The binder covers a surface of the target made of a helix, the loop leading into it and the neighbouring strands, one of which offers its backbone for hydrogen bonds. The target is a glutaredoxin family protein from sulfur-oxidizing symbionts, and the binder is an antibody Fv.

Target sequence: MVRLEFYYREGCHLCESMWHELGDYRSRNNLEFSCIDISRDESLETRYGDMVPVLAHGERVIGNYFLDPELLDAFLVNPD

Starting design: VH: QVQLVQSGGGVVQPGRSLKLSCLASGYSLSKSTMNWVKQRPGRGLEWIGRIIPKYDKLHYNQDFKDRFTISRDKSKNTLYLQMNSLRPEDTAVYYCAREFIVHFEDWGQGTLVTVSS VL: DIQMTQSPSTLSASVGDRVTITCKASENINNDLSWYQQKPGKAPKLLIYGASNLRTGVPSRFSGSGSGTDFTLTISSLQPDDFATYYCGQIYDTTGTFGQGTKVEVK

Here is the predicted structure of the unmutated complex.
Amino acid sequence: MVRLEFYYREGCHLCESMWHELGDYRSRNNLEFSCIDISRDESLETRYGDMVPVLAHGERVIGNYFLDPELLDAFLVNPD
Amino acid sequence: QVQLVQSGGGVVQPGRSLKLSCLASGYSLSKSTMNWVKQRPGRGLEWIGRIIPKYDKLHYNQDFKDRFTISRDKSKNTLYLQMNSLRPEDTAVYYCAREFIVHFEDWGQGTLVTVSS
Amino acid sequence: DIQMTQSPSTLSASVGDRVTITCKASENINNDLSWYQQKPGKAPKLLIYGASNLRTGVPSRFSGSGSGTDFTLTISSLQPDDFATYYCGQIYDTTGTFGQGTKVEVK
């Protein structure tokens, strides 16, 4: 089971777009997504405020702004 | 200001069809996932399905998949629910709702459909 | 499909009471749980998203907690405006589901 964080902000159009692009990945049994509104956490705003949407695994950023399926697929091969 | 204004309800006989409308203003319907939700009188909320901007992909609750169709008209900024082969248990208020990430941010006012002889 | 079970189905309370409503998901949904309030003849409205985030304009007496499968909505001091039906819901899965609702009514 691989757990990914999706960092977003309310009203963010790029965030909606990336979330929609993640659709096929969201249906996989081996993936979980936690959707975190960064405006509710001062440290997350500091870390990701200029970068949303951010797809991450722990502290590792897989991508931001736009989904890159090749980078995500490469990550999922070896999520360590 | 985002608003969802619904229309198209009424009284219909069993076996007939009805098309509900949900007009959006204050944003483009084509950029948001849109949902339909059913609520029978005195009952809870029941999700019908959604239409997703990416290729107008559809997800349906299996209980409605055979009789209900979700569509939209981008030029009119309007979401539709086509209901066929209506049954008395389809008597309900129907809501459209705008999805944002993992919640329903905005709801229409609801449209009553009554299916009776 | 992910089943959402609310408790209680009906709750009688007085103004000023602390009210607690629980919601249990049949599978892990992380923090992707929302709470909605509905008054008779009105559309539902969003109160809380992401399990614990208050929607702008919702009074601070409302709070949400929990993650995984177990979630709680709390009203710290019930007001007359809070007599309503409350629903938890998830659309994390490809099929959206709601709890059956909790009616908070006058004692």
């Amino acid at each position: 089971m691989v757990r990914l964080e999706f960092y977003y902000r309310e009203g963010c159009h790029l965030c909606e777009s990336m979330w929609h692009e993640l659709g096929d990945y969201r249906s996989r049994n081996n993936l979980e997504f936690s959707c975190i509104d960064i405006s509710r956490d001062e440290s997350l705003e500091t870390r990701y405020g200029d970068m949303v949407p951010v797809l991450a695994h722990g502290e590792r950023v897989i991508g931001n702004y736009f989904l890159d399926p090749e980078l995500l697929d490469a990550f999922l091969v070896n999520p360590d | 200001q985002v608003q969802l204004v619904q229309s198209g309800g009424g009284v219909v006989q069993p076996g007939r069809s009805l098309k509900l409308s949900c007009l959006a203003s204050g944003y483009s319907l084509s950029k948001s996932t849109m949902n339909w939700v059913k609520q029978r009188p005195g009952r809870g909320l029941e999700w019908i399905g959604r239409i997703i901007p990416k290729y107008d992909k559809l997800h349906y609750n299996q209980d409605f998949k055979d009789r209900f169709t979700i569509s939209r008209d981008k030029s009119k900024n309007t979401l539709y629910l086509q209901m066929n082969s209506l049954r008395p248990e389809d008597t309900a208020v129907y809501y459209c709702a705008r999805e944002f990430i993992v919640h329903f941010e905005d709801w229409g006012q609801g449209t009553l459909v009554t299916v009776s002889s | 499909d992910i089943q959402m079970t609310q408790s209680p189905s009906t709750l009688s309370a007085s103004v000023g009471d602390r009210v607690t409503i629980t919601c249990k998901a049949s599978e892990n949904i992380n923090n992707d749980l929302s709470w909605y309030q509905q008054k008779p003849g009105k559309a539902p409205k969003l109160l809380i998203y992401g399990a614990s985030n208050l929607r702008t304009g919702v009074p601070s007496r409302f709070s949400g907690s929990g993650s995984g499968t177990d979630f709680t909505l709390t009203i710290s001091s019930l007001q007359p405006d809070d007599f309503a039906t409350y629903y938890c819901g998830q659309i994390y899965d490809t099929t959206g589901t709601f709890g059956q609702g909790t009616k908070v009514e006058v004692k």

Every structure and effect described here comes from a computed prediction of the interface, not from measurement. Binder residues carry H: for the heavy chain or L: for the light chain, numbered sequentially along each, and target residues have no prefix. Each variant is made from, and compared with, the best design so far, called the template.

What happens with isoleucine in place of L:Tyr49? This framework tyrosine lies against Glu10 and Asp37 and forms hydrogen bonds with Asp37 and Arg40. Predicted binding is far weaker, and the tyrosine stays. Isoleucine only grazes Asp37, and although L:Arg55 gains a salt bridge with Glu10, the hydrogen bonds from H:His103 to Glu10 and from L:Asn31 to the Cys35 backbone disappear. A short, branched side chain probably cannot cover this polar patch as a flat ring does.

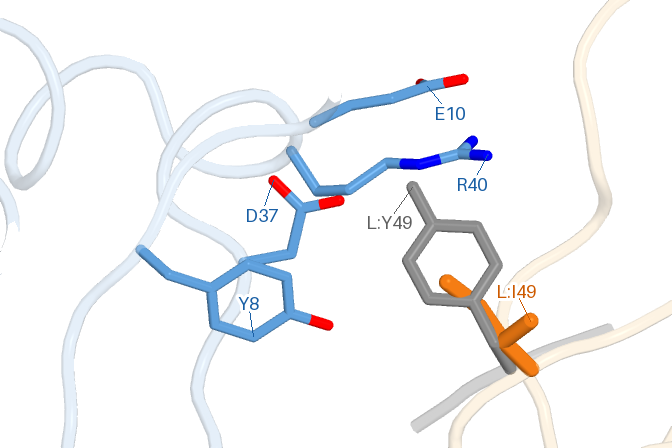
Isoleucine in place of L:Tyr49, with the old side chain gray, the new one orange, and the target's Tyr8, Glu10, Asp37 and Arg40 blue. Here and below, any dashes link polar atoms that lie close in one sampled model; the text goes by what most predictions agree on, which may be fewer bonds.

How does leucine fare in place of H:Phe104? The phenylalanine sits in CDR-H3 and makes no lasting contact with the target. This variant ranks better and becomes the template. Leucine makes no lasting contact either, but H:Phe100 now reaches Cys12, and the backbone of L:Tyr92 gains a hydrogen bond to Arg26. The benefit seems indirect, perhaps through how the loop settles.

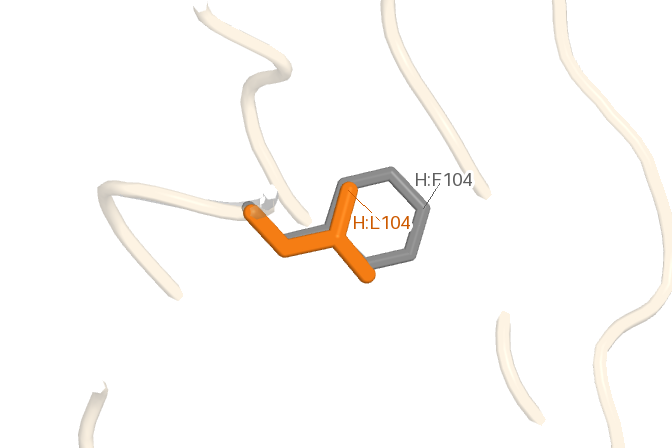
Leucine in place of H:Phe104, with no target residue near enough to show.

What follows from tryptophan in place of H:His103 together with methionine in place of L:Asn53? The histidine, in CDR-H3, hydrogen-bonds to Glu10, while the asparagine, in CDR-L2, rests against Arg40. The pair ranks far lower and is dropped. Tryptophan trades the Glu10 bond for contact with Tyr8, and methionine touches Asp37 and Arg40. Meanwhile H:Phe100 loses Cys12, and both H:Val102 and L:Asn31 lose their contacts with Cys35. Added bulk may displace these neighbours, though the effects of the two changes cannot be separated.

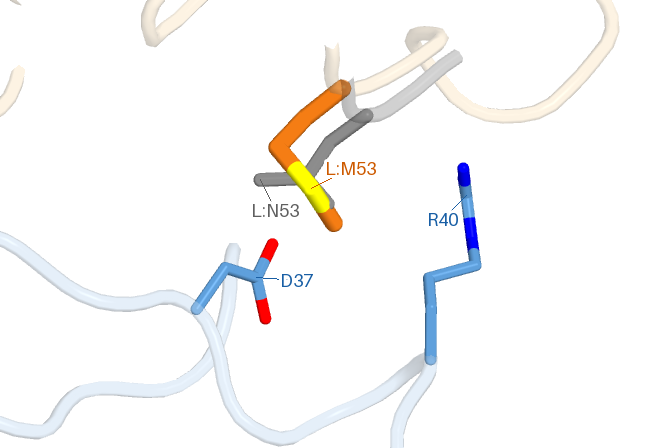
Methionine in place of L:Asn53, beside Asp37 and Arg40.

What about threonine in place of H:Phe100 and tyrosine in place of H:Ile101, both in CDR-H3? The phenylalanine covers Tyr8, Glu10, Gly11, Cys12 and Glu16. The isoleucine nestles among Phe6, Tyr8, Cys15, Trp19 and Cys35, its backbone hydrogen-bonded to Trp19. Predicted affinity is far lower, so neither change is kept. Tyrosine retains the isoleucine's contacts, but threonine holds none. Hydrogen bonds to Glu10, Glu16 and Cys35 vanish elsewhere, while Arg26 pairs with H:Glu99 but also nears the like-charged H:Arg50. Losing the phenyl ring is a plausible cause, though crowding by the tyrosine could also contribute.

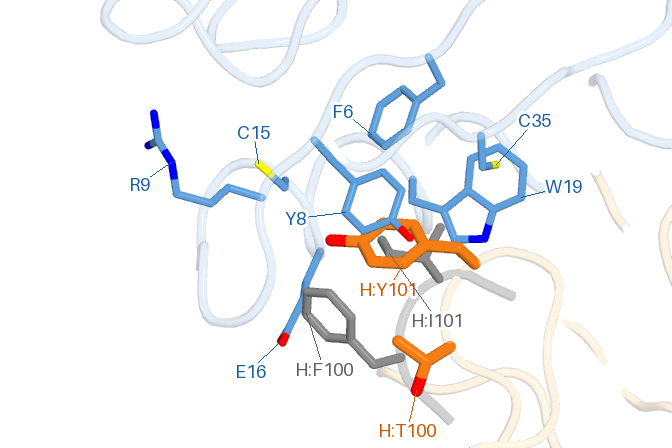
Threonine in place of H:Phe100 and tyrosine in place of H:Ile101, among Phe6, Tyr8, Arg9, Cys15, Glu16, Trp19 and Cys35.

How does the design respond to asparagine in place of L:Asp32 and lysine in place of L:Arg55? In the template, the CDR-L1 aspartate only brushes Phe33 and Cys35, and the CDR-L2 arginine has no stable target contact. The variant outperforms the template in silico, and both changes carry forward. Asparagine hydrogen-bonds to the Phe33 backbone, lysine just reaches Arg40, and L:Asn31 gains contact with Ser34. Unlike a carboxylate, an amide can donate a hydrogen bond, which may suit this exposed strand, but neither change is tested alone.

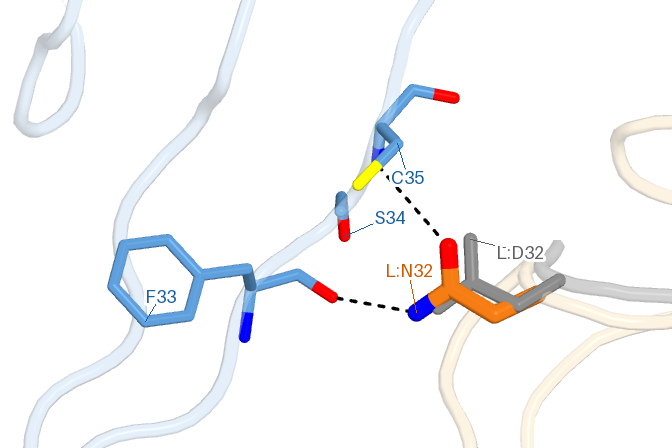
Asparagine in place of L:Asp32, next to Phe33, Ser34 and Cys35.

What does alanine do in place of H:Ser32? This CDR-H1 serine forms a hydrogen bond with Glu16 on the helix. Predicted binding is about the same, and the template stands. Alanine has no hydroxyl and makes only faint contact with Glu16. The bond apparently adds little, perhaps because water can satisfy the glutamate about as well.

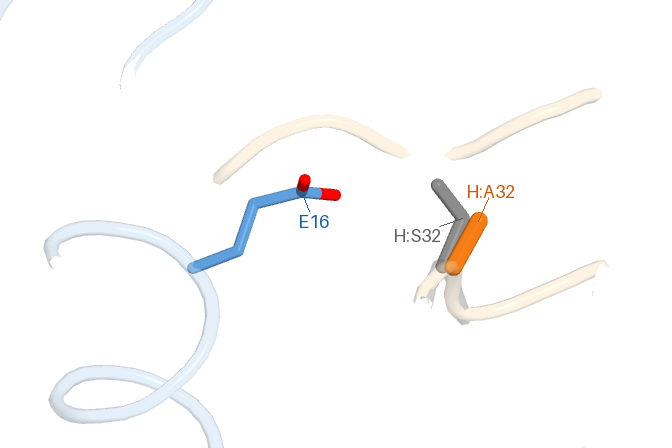
Alanine in place of H:Ser32, near Glu16.

Where does glycine in place of H:Tyr27 leave the design? The tyrosine, also in CDR-H1, has no persistent contact with the target. The variant ranks about level with the template and is not adopted. Glycine makes no persistent contact either, which suggests that the ring contributes little to this interface.

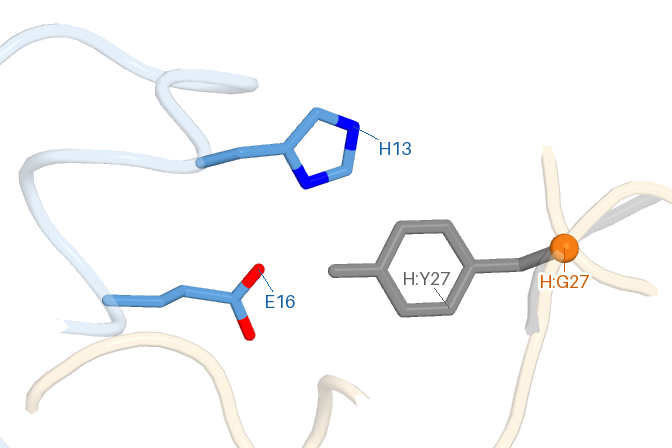
Glycine in place of H:Tyr27, shown with His13 and Glu16.

What is the effect of lysine in place of L:Tyr92? From CDR-L3, the tyrosine leans on Trp19 and Phe33 and hydrogen-bonds to the Phe33 backbone. The variant underperforms in silico by a wide margin and is discarded. Lysine makes only a backbone hydrogen bond to Arg26. Elsewhere, Glu10 switches from H:His103 to bonds with L:Tyr49 and L:Lys55, contacts with Arg9 and Ser34 are lost, and H:Arg50 approaches Arg26. A flexible, charged side chain is probably a poor substitute for a ring against two aromatic residues.

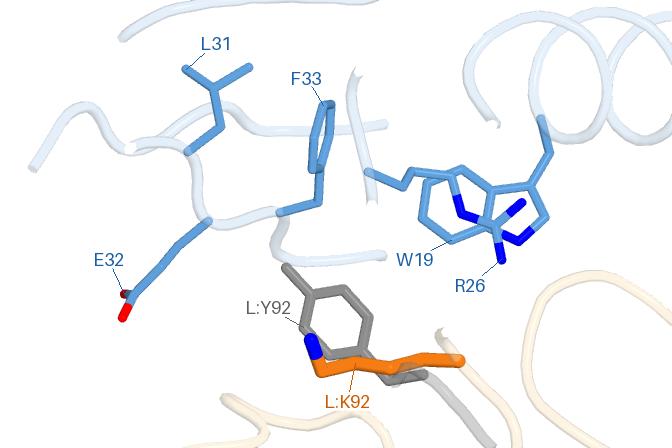
Lysine in place of L:Tyr92, with Trp19, Arg26, Leu31, Glu32 and Phe33.

How does tryptophan perform in place of L:Tyr49? The tyrosine still covers Glu10 and Asp37 and bonds to Asp37 and Arg40. Predicted affinity is lower, and the template is retained. Tryptophan keeps contact with both acidic residues and hydrogen-bonds to Tyr8, but lacks the tyrosine's bonds. H:His103 also loses Glu10, and L:Asn31 loses Ser34. The larger ring may fit only by shifting the surrounding interface.

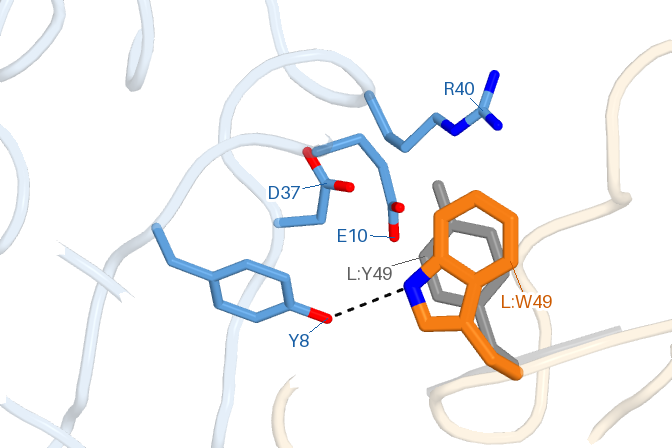
Tryptophan in place of L:Tyr49, with Tyr8, Glu10, Asp37 and Arg40.

What comes of histidine in place of H:Lys31? This CDR-H1 lysine skims His13, Glu16 and His20 along the helix. The ranking hardly moves, so lysine remains. Histidine settles against His13, but a small contact at the rim probably offers no more than the loose ones it replaces.

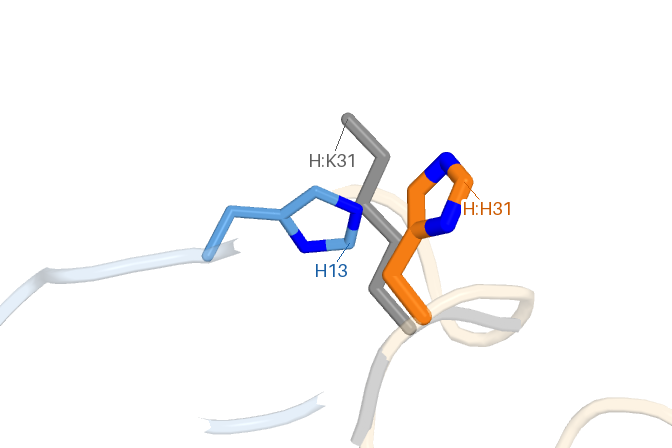
Histidine in place of H:Lys31, beside His13.

And valine in place of L:Asn30? The asparagine, in CDR-L1, hydrogen-bonds to the Phe33 backbone and touches Ser34. Predicted binding is stronger, making this variant the template. Valine gives up the hydrogen bond but fits against Arg3, Glu32, Phe33 and Ser34, while L:Asn31 loses its Ser34 contact. Broader packing across the strands probably outweighs the lost bond, especially as L:Asn32 and L:Tyr92 still bond to the Phe33 backbone. Even charged residues have carbon stretches that a nonpolar side chain can cover.

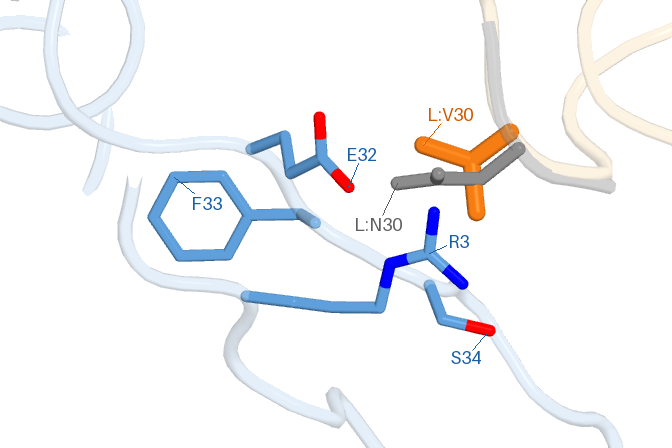
Valine in place of L:Asn30, with Arg3, Glu32, Phe33 and Ser34.

What does arginine bring in place of L:Leu54? This CDR-L2 leucine hydrogen-bonds to Arg40 through its own backbone. Predicted affinity is essentially unchanged, and leucine stays. Arginine makes the same bond, although L:Tyr49 loses its bond to Arg40. Because the contact runs through the main chain, the side chain likely matters little.

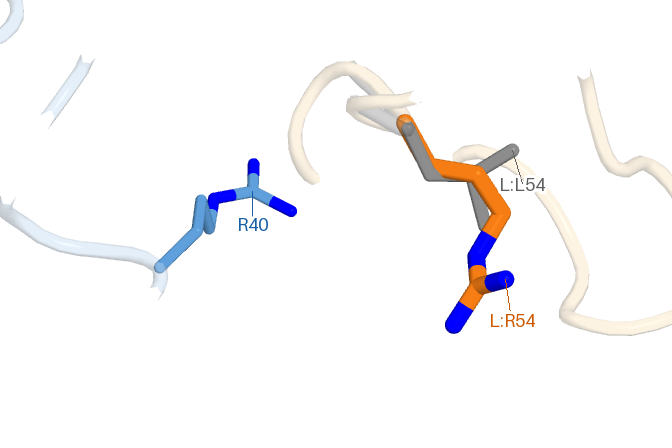
Arginine in place of L:Leu54, near Arg40.

How does glutamine compare in place of H:Ile52? The isoleucine, in CDR-H2, sits against His20. The two designs rank about equally, and the change is not kept. Glutamine also meets His20, while H:Lys31 loses a contact that it makes with His13 in the current template. This position seems able to cover the histidine with either a polar or a nonpolar side chain.

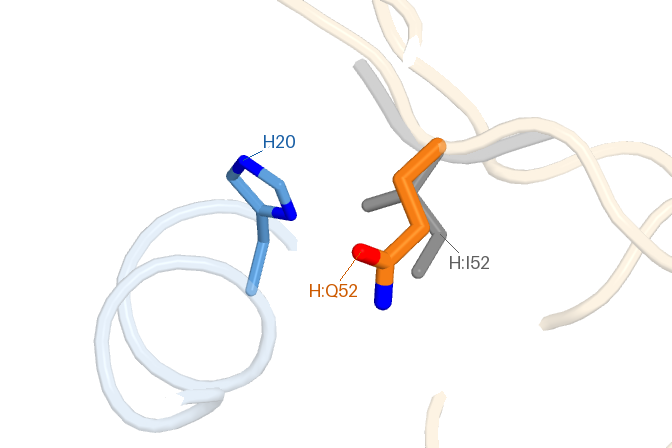
Glutamine in place of H:Ile52, next to His20.

What results from phenylalanine in place of L:Tyr49? The tyrosine contacts Glu10 and Asp37, with hydrogen bonds to Asp37 and Arg40. Predicted binding holds roughly steady, and the template keeps its tyrosine. Phenylalanine lies against all three residues without those bonds, and H:Tyr27 gains a hydrogen bond to Glu16. Set beside isoleucine and tryptophan, this suggests that the size and shape of the ring matter more than its hydroxyl.

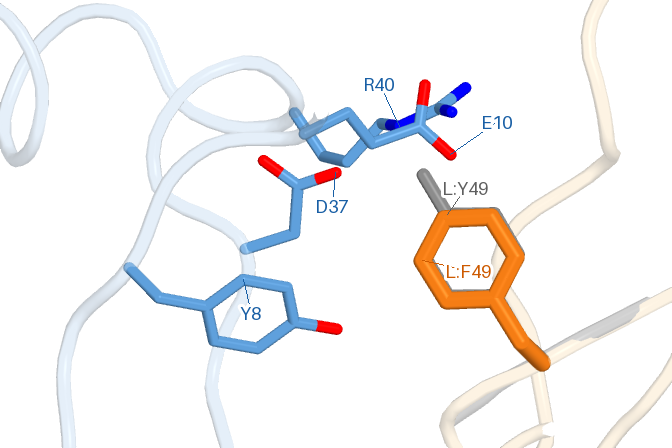
Phenylalanine in place of L:Tyr49, with Tyr8, Glu10, Asp37 and Arg40.

What happens with tryptophan in place of L:Ile91? This CDR-L3 isoleucine makes no sustained contact with the target. The variant performs much like the template in silico and is set aside. Despite its size, tryptophan does not engage the target either. H:Arg98 gains a salt bridge with Glu16 and H:Lys31 loses His13, shifts that may be minor or may offset each other.

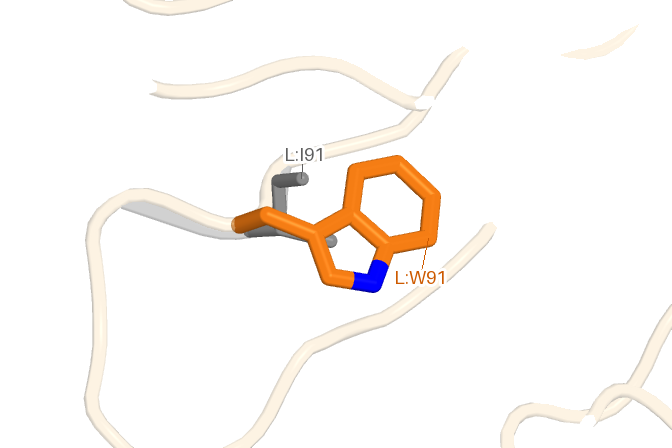
Tryptophan in place of L:Ile91, with no target residue close enough to appear.

How does glycine fare in place of L:Val30? The valine spans Arg3, Glu32, Phe33 and Ser34. This variant ranks worse, so valine is retained. With no side chain, glycine keeps none of those contacts, supporting the inference that valine helps through its own packing and not simply by removing the asparagine.

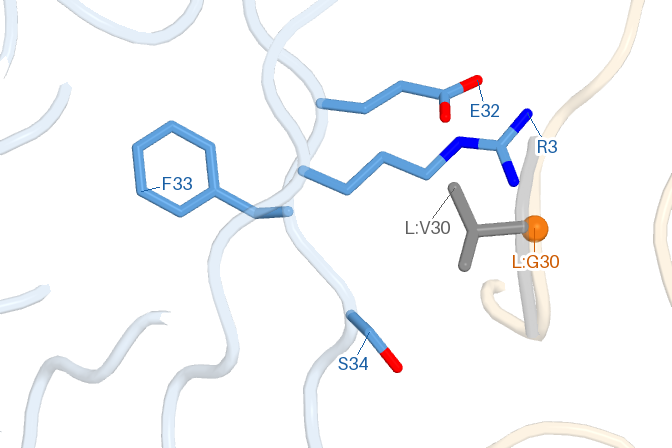
Glycine in place of L:Val30, with Arg3, Glu32, Phe33 and Ser34.

The best design overall carries leucine in place of H:Phe104, valine in place of L:Asn30, asparagine in place of L:Asp32 and lysine in place of L:Arg55. It ranks far better than the starting design, and its interface is predicted with confidence.

Final design: VH: QVQLVQSGGGVVQPGRSLKLSCLASGYSLSKSTMNWVKQRPGRGLEWIGRIIPKYDKLHYNQDFKDRFTISRDKSKNTLYLQMNSLRPEDTAVYYCAREFIVHLEDWGQGTLVTVSS VL: DIQMTQSPSTLSASVGDRVTITCKASENIVNNLSWYQQKPGKAPKLLIYGASNLKTGVPSRFSGSGSGTDFTLTISSLQPDDFATYYCGQIYDTTGTFGQGTKVEVK

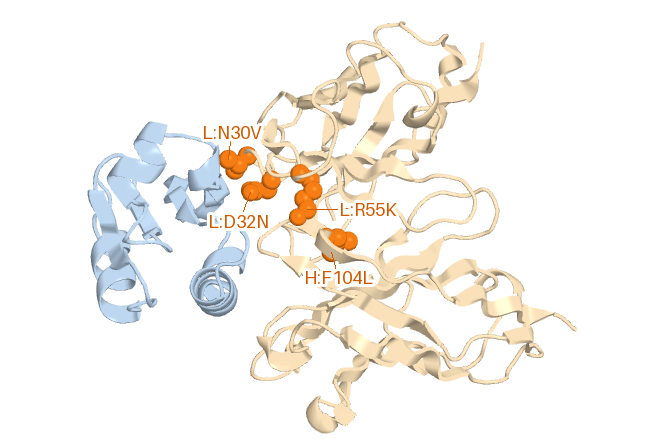
The whole final complex, with the target pale blue, the binder pale orange and the side chains that differ from the start as orange spheres.

Against this target, the predictions favor a hydrophobic centre: a ring at H:100 over Tyr8 and the adjoining loop, isoleucine at H:101 among Phe6, Tyr8, Cys15, Trp19 and Cys35, and tyrosine at L:92 against Trp19. The first two are tested only together. Along the exposed strand, they favor a compact nonpolar side chain at L:30, beside amides at L:31 and L:32 that bond to the target's backbone, although the gain with L:Asn32 is shared with L:Lys55. At L:49 they favor tyrosine or phenylalanine over Glu10, Asp37 and Arg40, and behind the interface, leucine over phenylalanine at H:104.

The substitutions tried at H:27, H:31, H:32, H:52, L:54 and L:91 make little predicted difference, and the hydrogen bonds of H:Ser32 and L:Tyr49 appear dispensable. The predictions disfavor isoleucine or tryptophan at L:49, lysine at L:92 and glycine at L:30, as well as the pairings of H:Thr100 with H:Tyr101 and H:Trp103 with L:Met53. Overall, they reward side chains that fit this surface closely more consistently than any single polar bond.